The binder covers a surface of the SpoIIAA-like protein from Hymenobacter made of an exposed β-strand and the helices and loops around it.

Target sequence: MEVLYDSPPLTVSYDPVQQCLYVEWRGNHTAASARSGGEQVLACLRRQPCHKMLNDNTQVTSEWEQAARWVGGEYYQRLAELQMRYVAWVCPTSWSARRSMEAAMHFVTAPTVLLFDDVASAYTWLVRQ

Starting minibinder, 63 residues: KRTPAELRRLRAAALRHFRQAADDNRRNGRRGRLFQVRVTVDGVSGLFYYDPRTDSLTLRDND

The two are predicted to dock like this:
Amino acid sequence: MEVLYDSPPLTVSYDPVQQCLYVEWRGNHTAASARSGGEQVLACLRRQPCHKMLNDNTQVTSEWEQAARWVGGEYYQRLAELQMRYVAWVCPTSWSARRSMEAAMHFVTAPTVLLFDDVASAYTWLVRQ
Amino acid sequence: KRTPAELRRLRAAALRHFRQAADDNRRNGRRGRLFQVRVTVDGVSGLFYYDPRTDSLTLRDND
Repeated sequence: MEVLYDSPPLTVSYDPVQQCLYVEWRGNHTAASARSGGEQVLACLRRQPCHKMLNDNTQVTSEWEQAARWVGGEYYQRLAELQMRYVAWVCPTSWSARRSMEAAMHFVTAPTVLLFDDVASAYTWLVRQ
Repeated sequence: KRTPAELRRLRAAALRHFRQAADDNRRNGRRGRLFQVRVTVDGVSGLFYYDPRTDSLTLRDND
């Protein structure tokens, strides 16, 4: 696992064996922090192109529904334009944060995005793609 | 407006992902769930929800 970006709210790593990006979000997020973190993920994808991403939200502690349109729409679309094909998106245990992710899913038109409730299941599916 | 043929292809793709995830969990003794998928086939996209209560796949972004 190669660390591409590391900060308190966000770590982006690359698995060269499975050729997937691992993105771990942590703590409280707002529309501004979601946008800032998303730009870092896009920069990492430009530096290390790949087609698979595990988007780990298990440690996200706040709802962010006000960012759902940008995340599901512009962010995921820009990932797809950088040739991202599969995203495994892992929900936090908080039900309100799950609702934020479901809201974002309505704006997604690309790439293929699947919602899981645990990292191990998401990873196992992702590596087979 | 998506055609019936397009919807059939989208539904088949979504079902494949649910089956893969379920098989993976069974083989590995895990209970995690895949519960929503956004799939795209030939430039057409569909959002599907799986309801474990009814064992059914529901299109969530209707035309």

The binder's first strand pairs with the target's backbone at Val113 and Leu115, while its first helix lies against target Leu114, Trp125 and Arg128. Every residue numbered above 63 below belongs to the target, and the rest belong to the binder. All structures and effects come from computational prediction, not measurement. Each variant is built on and compared with the baseline, the best design so far.

Arginine 38 to glycine is a large predicted loss for binding. In the first strand, Arg38 hydrogen-bonds to the backbone of target Met105 and Val108 and rests against Val108 and Val113. The variant cannot be placed reliably on the target. Glycine removes the side chain and probably makes the pairing strand too flexible.

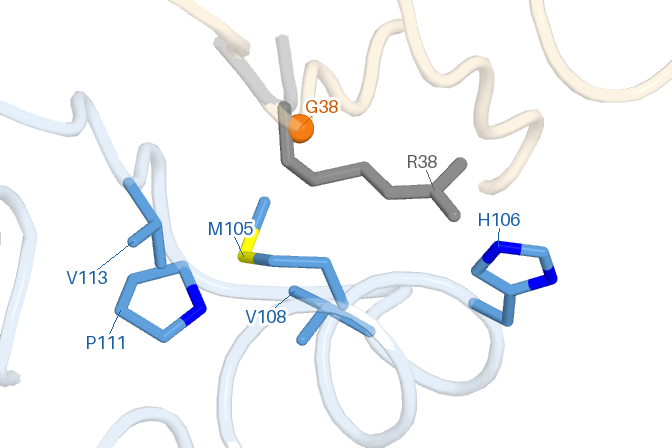
Arginine 38 to glycine near target Met105, Val108 and Val113, with the old side chain gray, the new residue orange and target residues blue. Only one of the repeated predictions is pictured each time, with dashes for its possible hydrogen bonds; only those that persist from model to model count as bonds in the text.

The affinity of the phenylalanine 35 to tyrosine variant is estimated to be lower than the baseline's. Phe35, in the same strand, nestles against target Cys91, Leu115, Phe116 and Asp117. Tyr35 only grazes Arg98, and the backbone bonds made by binder residues 33 and 35 disappear. The site may have no room for the added hydroxyl.

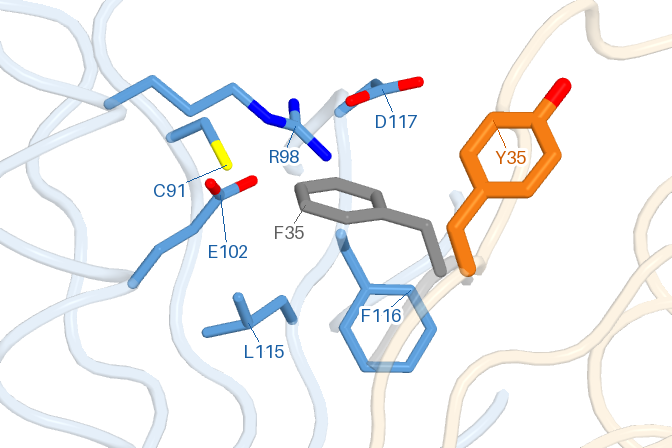
Phenylalanine 35 to tyrosine, with target Cys91, Arg98, Leu115 and Phe116.

Changing arginine 2 to tyrosine and glutamine 20 to glutamate seems to hurt predicted binding. Loop position 2 has no stable target contact either way. In the helix, Glu20 keeps the hydrogen bond to target Gln129 but no longer leans on Arg128. That may explain the loss, though neither mutation is tested alone.

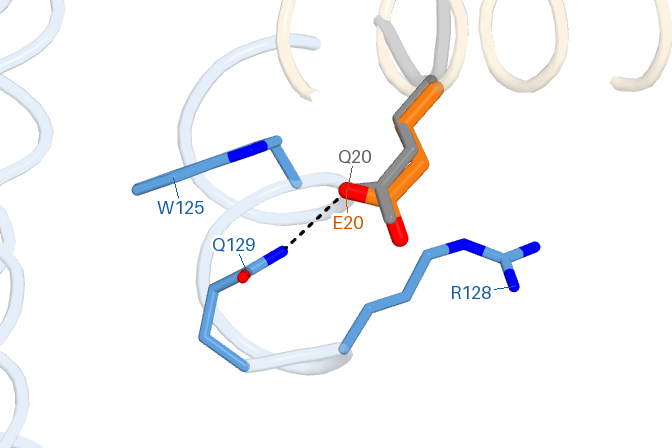
Glutamine 20 to glutamate, with target Trp125, Arg128 and Gln129.

In modelled binding, arginine 16 to leucine with arginine 30 to alanine presumably makes the binder inferior to the baseline. Helix position 16 stays out of steady contact. In the loop, Arg30 touches target Ala120 and hydrogen-bonds to Ser121 and Thr124, whereas alanine scarcely reaches Ser121. A new bond from the backbone of Gly32 to target Asp118 apparently does not compensate.

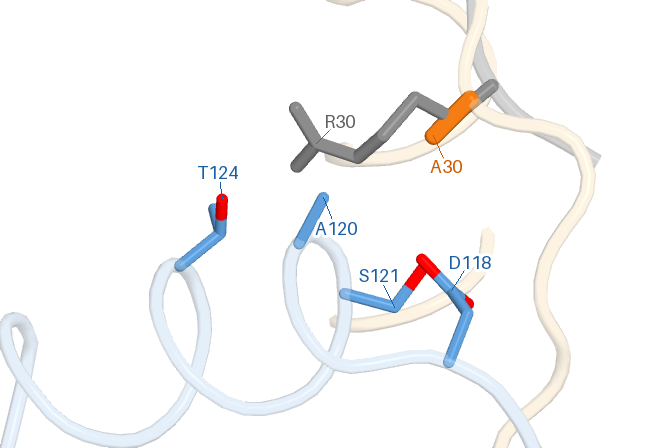
Arginine 30 to alanine, with target Asp118, Ala120, Ser121 and Thr124.

With aspartate 24 to asparagine and arginine 33 to valine, the binder's predicted hold on the target loosens sharply. Helix residue Asp24 forms a salt bridge with target Arg128, and loop residue Arg33 forms one with Asp117, alongside backbone bonds. Both charges are removed and no dependable bound structure emerges, so the damage cannot be assigned to either mutation.

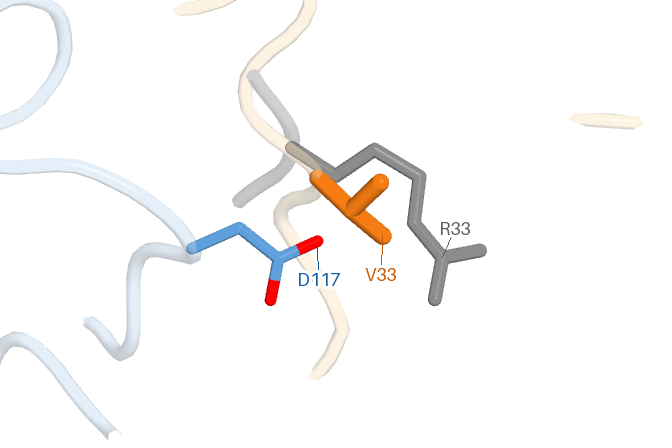
Arginine 33 to valine, with target Asp117.

Predicted binding after serine 56 to threonine is tentatively unchanged. Neither residue makes lasting contact with the target from this third-strand position, and the baseline keeps serine.

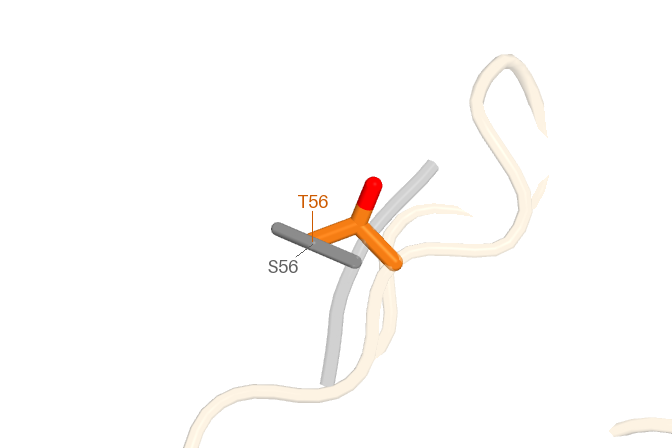
Serine 56 to threonine, with no target residue near enough to draw.

Arginine 60 to leucine is a large computed gain for binding. Both side chains merely brush target His106 from a binder loop, so the contacts do not explain the effect. Leu60 enters the baseline.

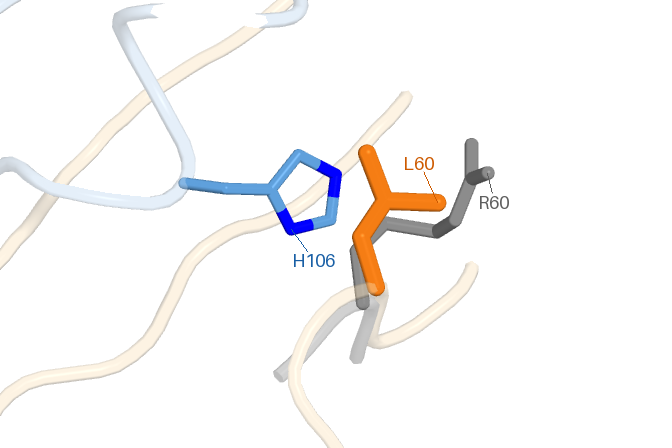
Arginine 60 to leucine, with target His106.

The threonine 40 to proline variant has a higher estimated affinity than the baseline. Thr40, in the first strand, only skims target Thr109 and Thr112, while proline settles against Pro111 and Thr112. Its rigid, nonpolar ring plausibly suits the spot where the target's loop enters its strand. Binder His17 also gains contact with Thr112 and Gln20 with Trp125, although Arg30 loses its bond to Ser121. Pro40 is carried forward.

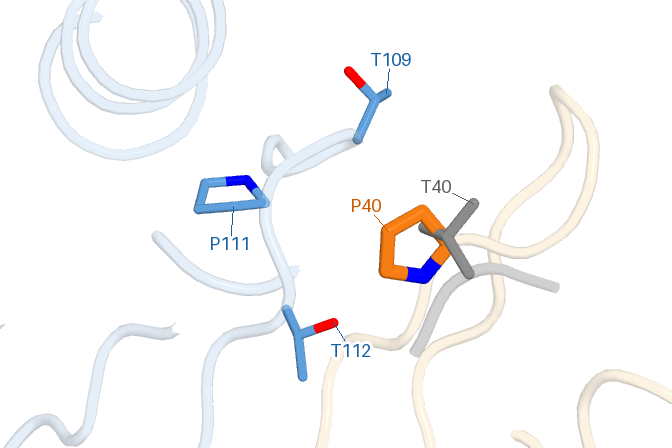
Threonine 40 to proline, with target Thr109, Pro111 and Thr112.

The arginine 38 to leucine change seems to do nothing to predicted binding. Leucine gives up arginine's hydrogen bonds to the backbone of target Met105, His106 and Val108, but lies against Val108 and Thr109 and preserves strand pairing with Val113. Set beside glycine, this suggests that packing and a stable strand matter more here than charge. Arg38 stays.

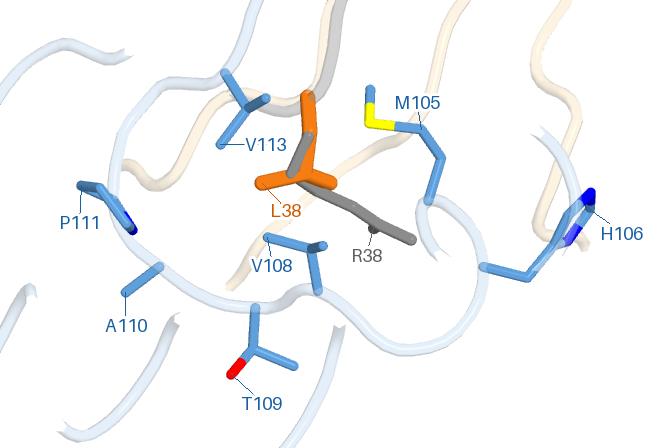
Arginine 38 to leucine, with target Met105, Val108, Thr109 and Val113.

Phenylalanine 35 to aspartate presumably leaves the binder far inferior to the baseline in modelled binding. Aspartate forms a salt bridge with target Arg98 but sits near the like-charged Glu102. The ring's packing is gone, as are the backbone bonds from residue 35 to Leu115 and from Arg33 to Asp117. An ion pair appears a poor substitute for filling this site.

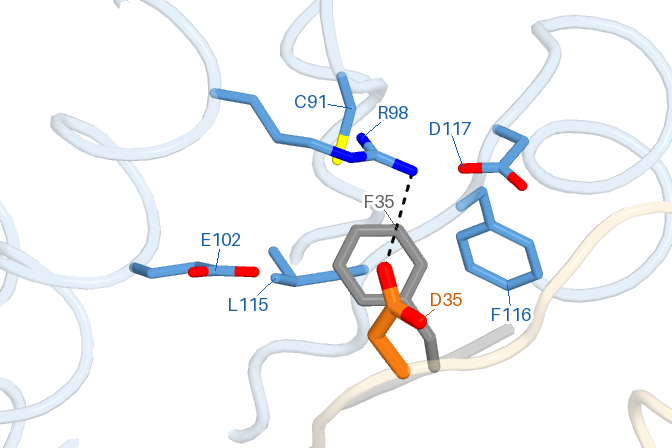
Phenylalanine 35 to aspartate, with target Arg98, Glu102 and Leu115.

With alanine 21 to lysine and arginine 30 to leucine, the hold on the target is expected to loosen greatly. Ala21, in the helix, lightly touches target Phe116 and Trp125, and Arg30 hydrogen-bonds to Thr124. The variant yields no trustworthy complex. Lysine may crowd the aromatic patch, and leucine cannot supply that hydrogen bond, but the two effects are not separated.

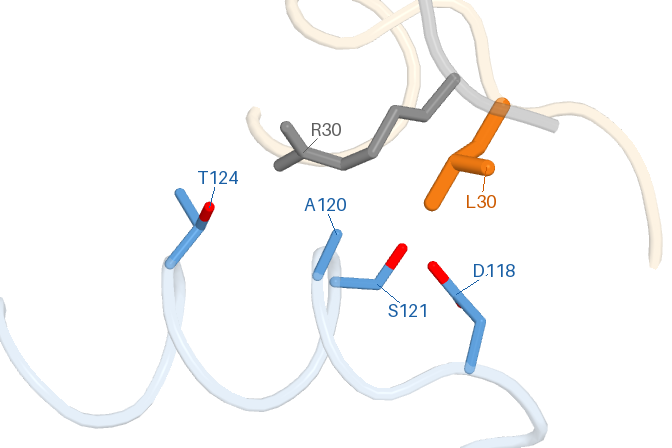
Arginine 30 to leucine, laid onto the baseline's pose beside target Asp118, Ala120, Ser121 and Thr124.

Computed binding after glutamine 36 to isoleucine is tentatively reduced. This first-strand position keeps its pairing and packing with target Leu115 and adds contacts with Glu102 and Met105, while binder Gln20 leaves Trp125. The contacts give no clear reason, though a polar side chain may be the better neighbor for Glu102.

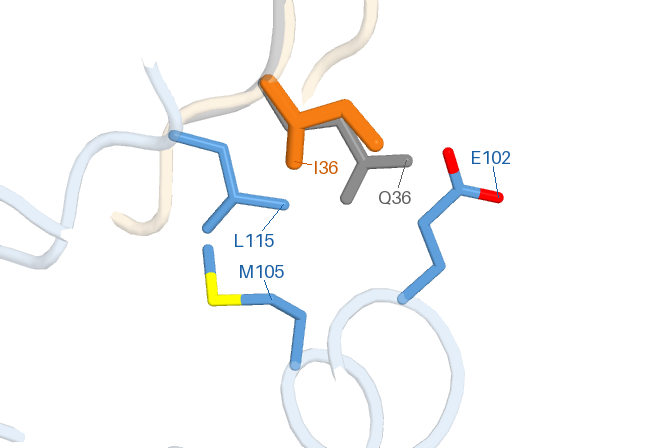
Glutamine 36 to isoleucine, with target Glu102, Met105 and Leu115.

Asparagine 25 to serine with arginine 38 to phenylalanine is a large predicted loss for binding. Ser25, in the helix, retains the hydrogen bond to target Ser121. Phe38 trades arginine's side-chain bonds for added contact with Thr109 and Pro111, and binder Ser45 comes away from Thr109. Since leucine also lacks those bonds and is tolerated, the ring's bulk or the shorter serine is the likelier cause.

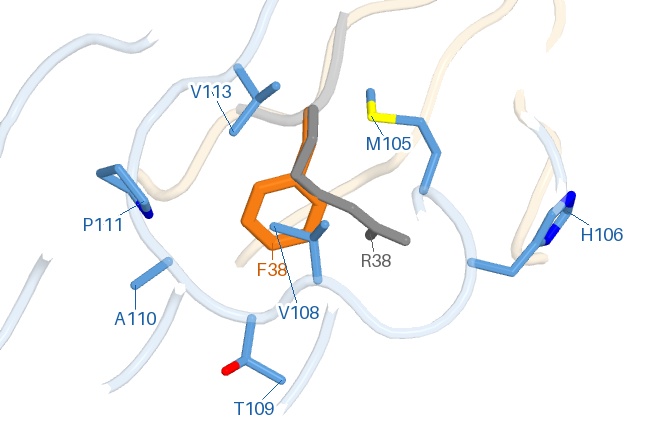
Arginine 38 to phenylalanine, with target Val108, Thr109 and Pro111.

The affinity of the asparagine 25 to histidine variant is estimated to be far below the baseline's. Asn25 hydrogen-bonds to target Ser121, whereas histidine finds no stable partner. The larger ring probably cannot adopt the geometry that bond requires.

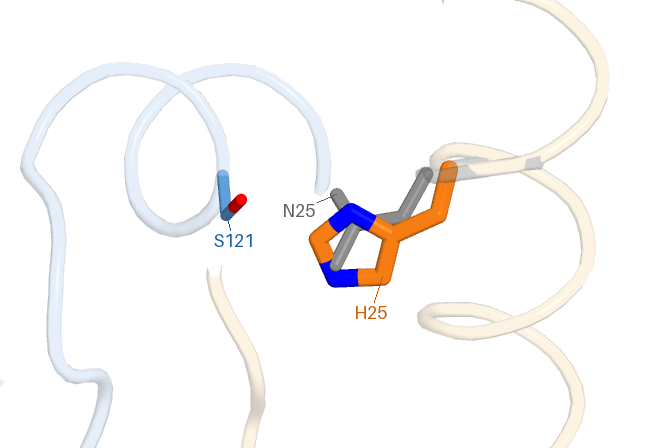
Asparagine 25 to histidine, with target Ser121.

Changing phenylalanine 35 to asparagine seems to hurt predicted binding badly. Asparagine keeps only a faint contact with target Leu115, and the backbone pairing at binder residues 33 and 35 is again lost. All three replacements tried here are more polar than phenylalanine, which points to a need for a closely fitting hydrophobic group.

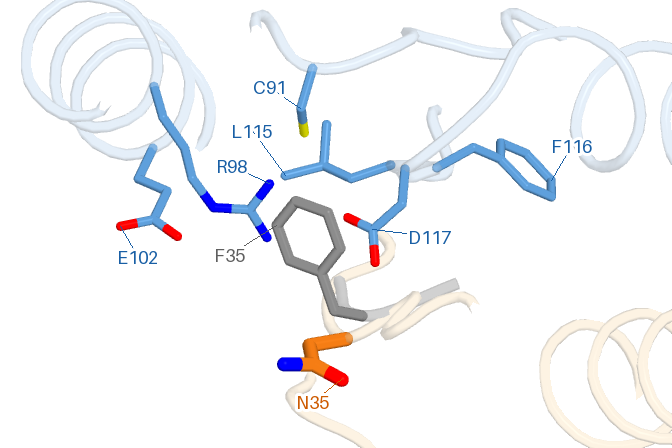
Phenylalanine 35 to asparagine, with target Cys91, Leu115, Phe116 and Asp117.

In modelled binding, phenylalanine 18 to alanine with aspartate 24 to alanine presumably makes the binder superior to the baseline. Phe18 has no steady target contact, and Ala18 just reaches Leu114. Ala24 gives up the salt bridge to Arg128 and rests on Thr124 and Trp125. Binder His17 gains Tyr86 and a hydrogen bond to Gln129, and Ala21 settles on Phe116, while Gln20 and Arg30 lose packing. The smaller side chains may let the helix seat more closely, though neither can be credited alone. Both are kept.

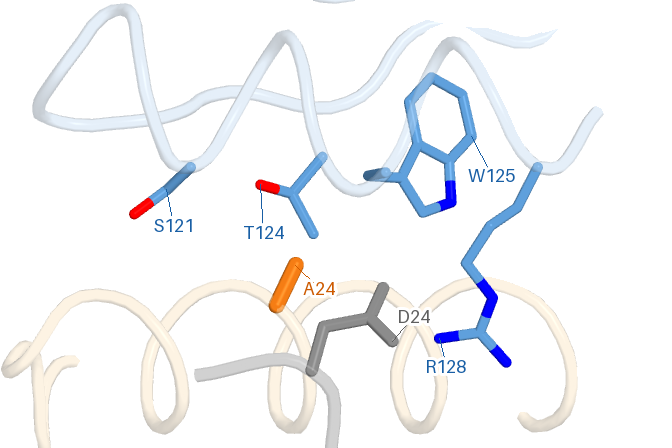
Aspartate 24 to alanine, with target Thr124, Trp125 and Arg128.

The best design overall carries Ala18, Ala24, Pro40 and Leu60. It is predicted to bind far better than the start, with a confidently modelled interface.

Final sequence: KRTPAELRRLRAAALRHARQAADANRRNGRRGRLFQVRVPVDGVSGLFYYDPRTDSLTLLDND

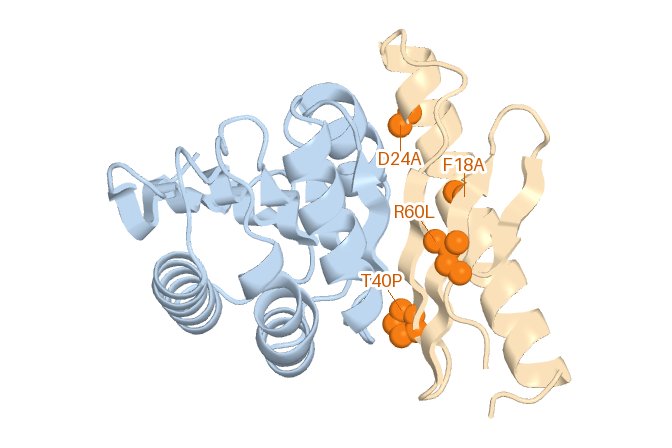
The final complex, with the target pale blue, the binder pale orange and side chains that differ from the start as orange spheres.

The predictions favor a binder strand paired with target Val113 and Leu115, carrying phenylalanine at 35, glutamine over isoleucine at 36, arginine or leucine at 38, and proline at 40. In the helix, they favor His17 and a face of small residues at 18, 21 and 24 against the target's Leu114, Phe116 and Trp125 patch, where the salt bridge from position 24 appears dispensable. Asparagine is preferred at 25 and leucine at 60, and the arginines at 30 and 33 seem worth keeping, on evidence from paired mutations only. Phe35 and Asn25 are not among the final model's steady contacts, so their case rests on the earlier variants. The predictions argue against polar replacements at 35, glycine at 38 and histidine at 25, and less certainly against lysine at 21 or phenylalanine at 38.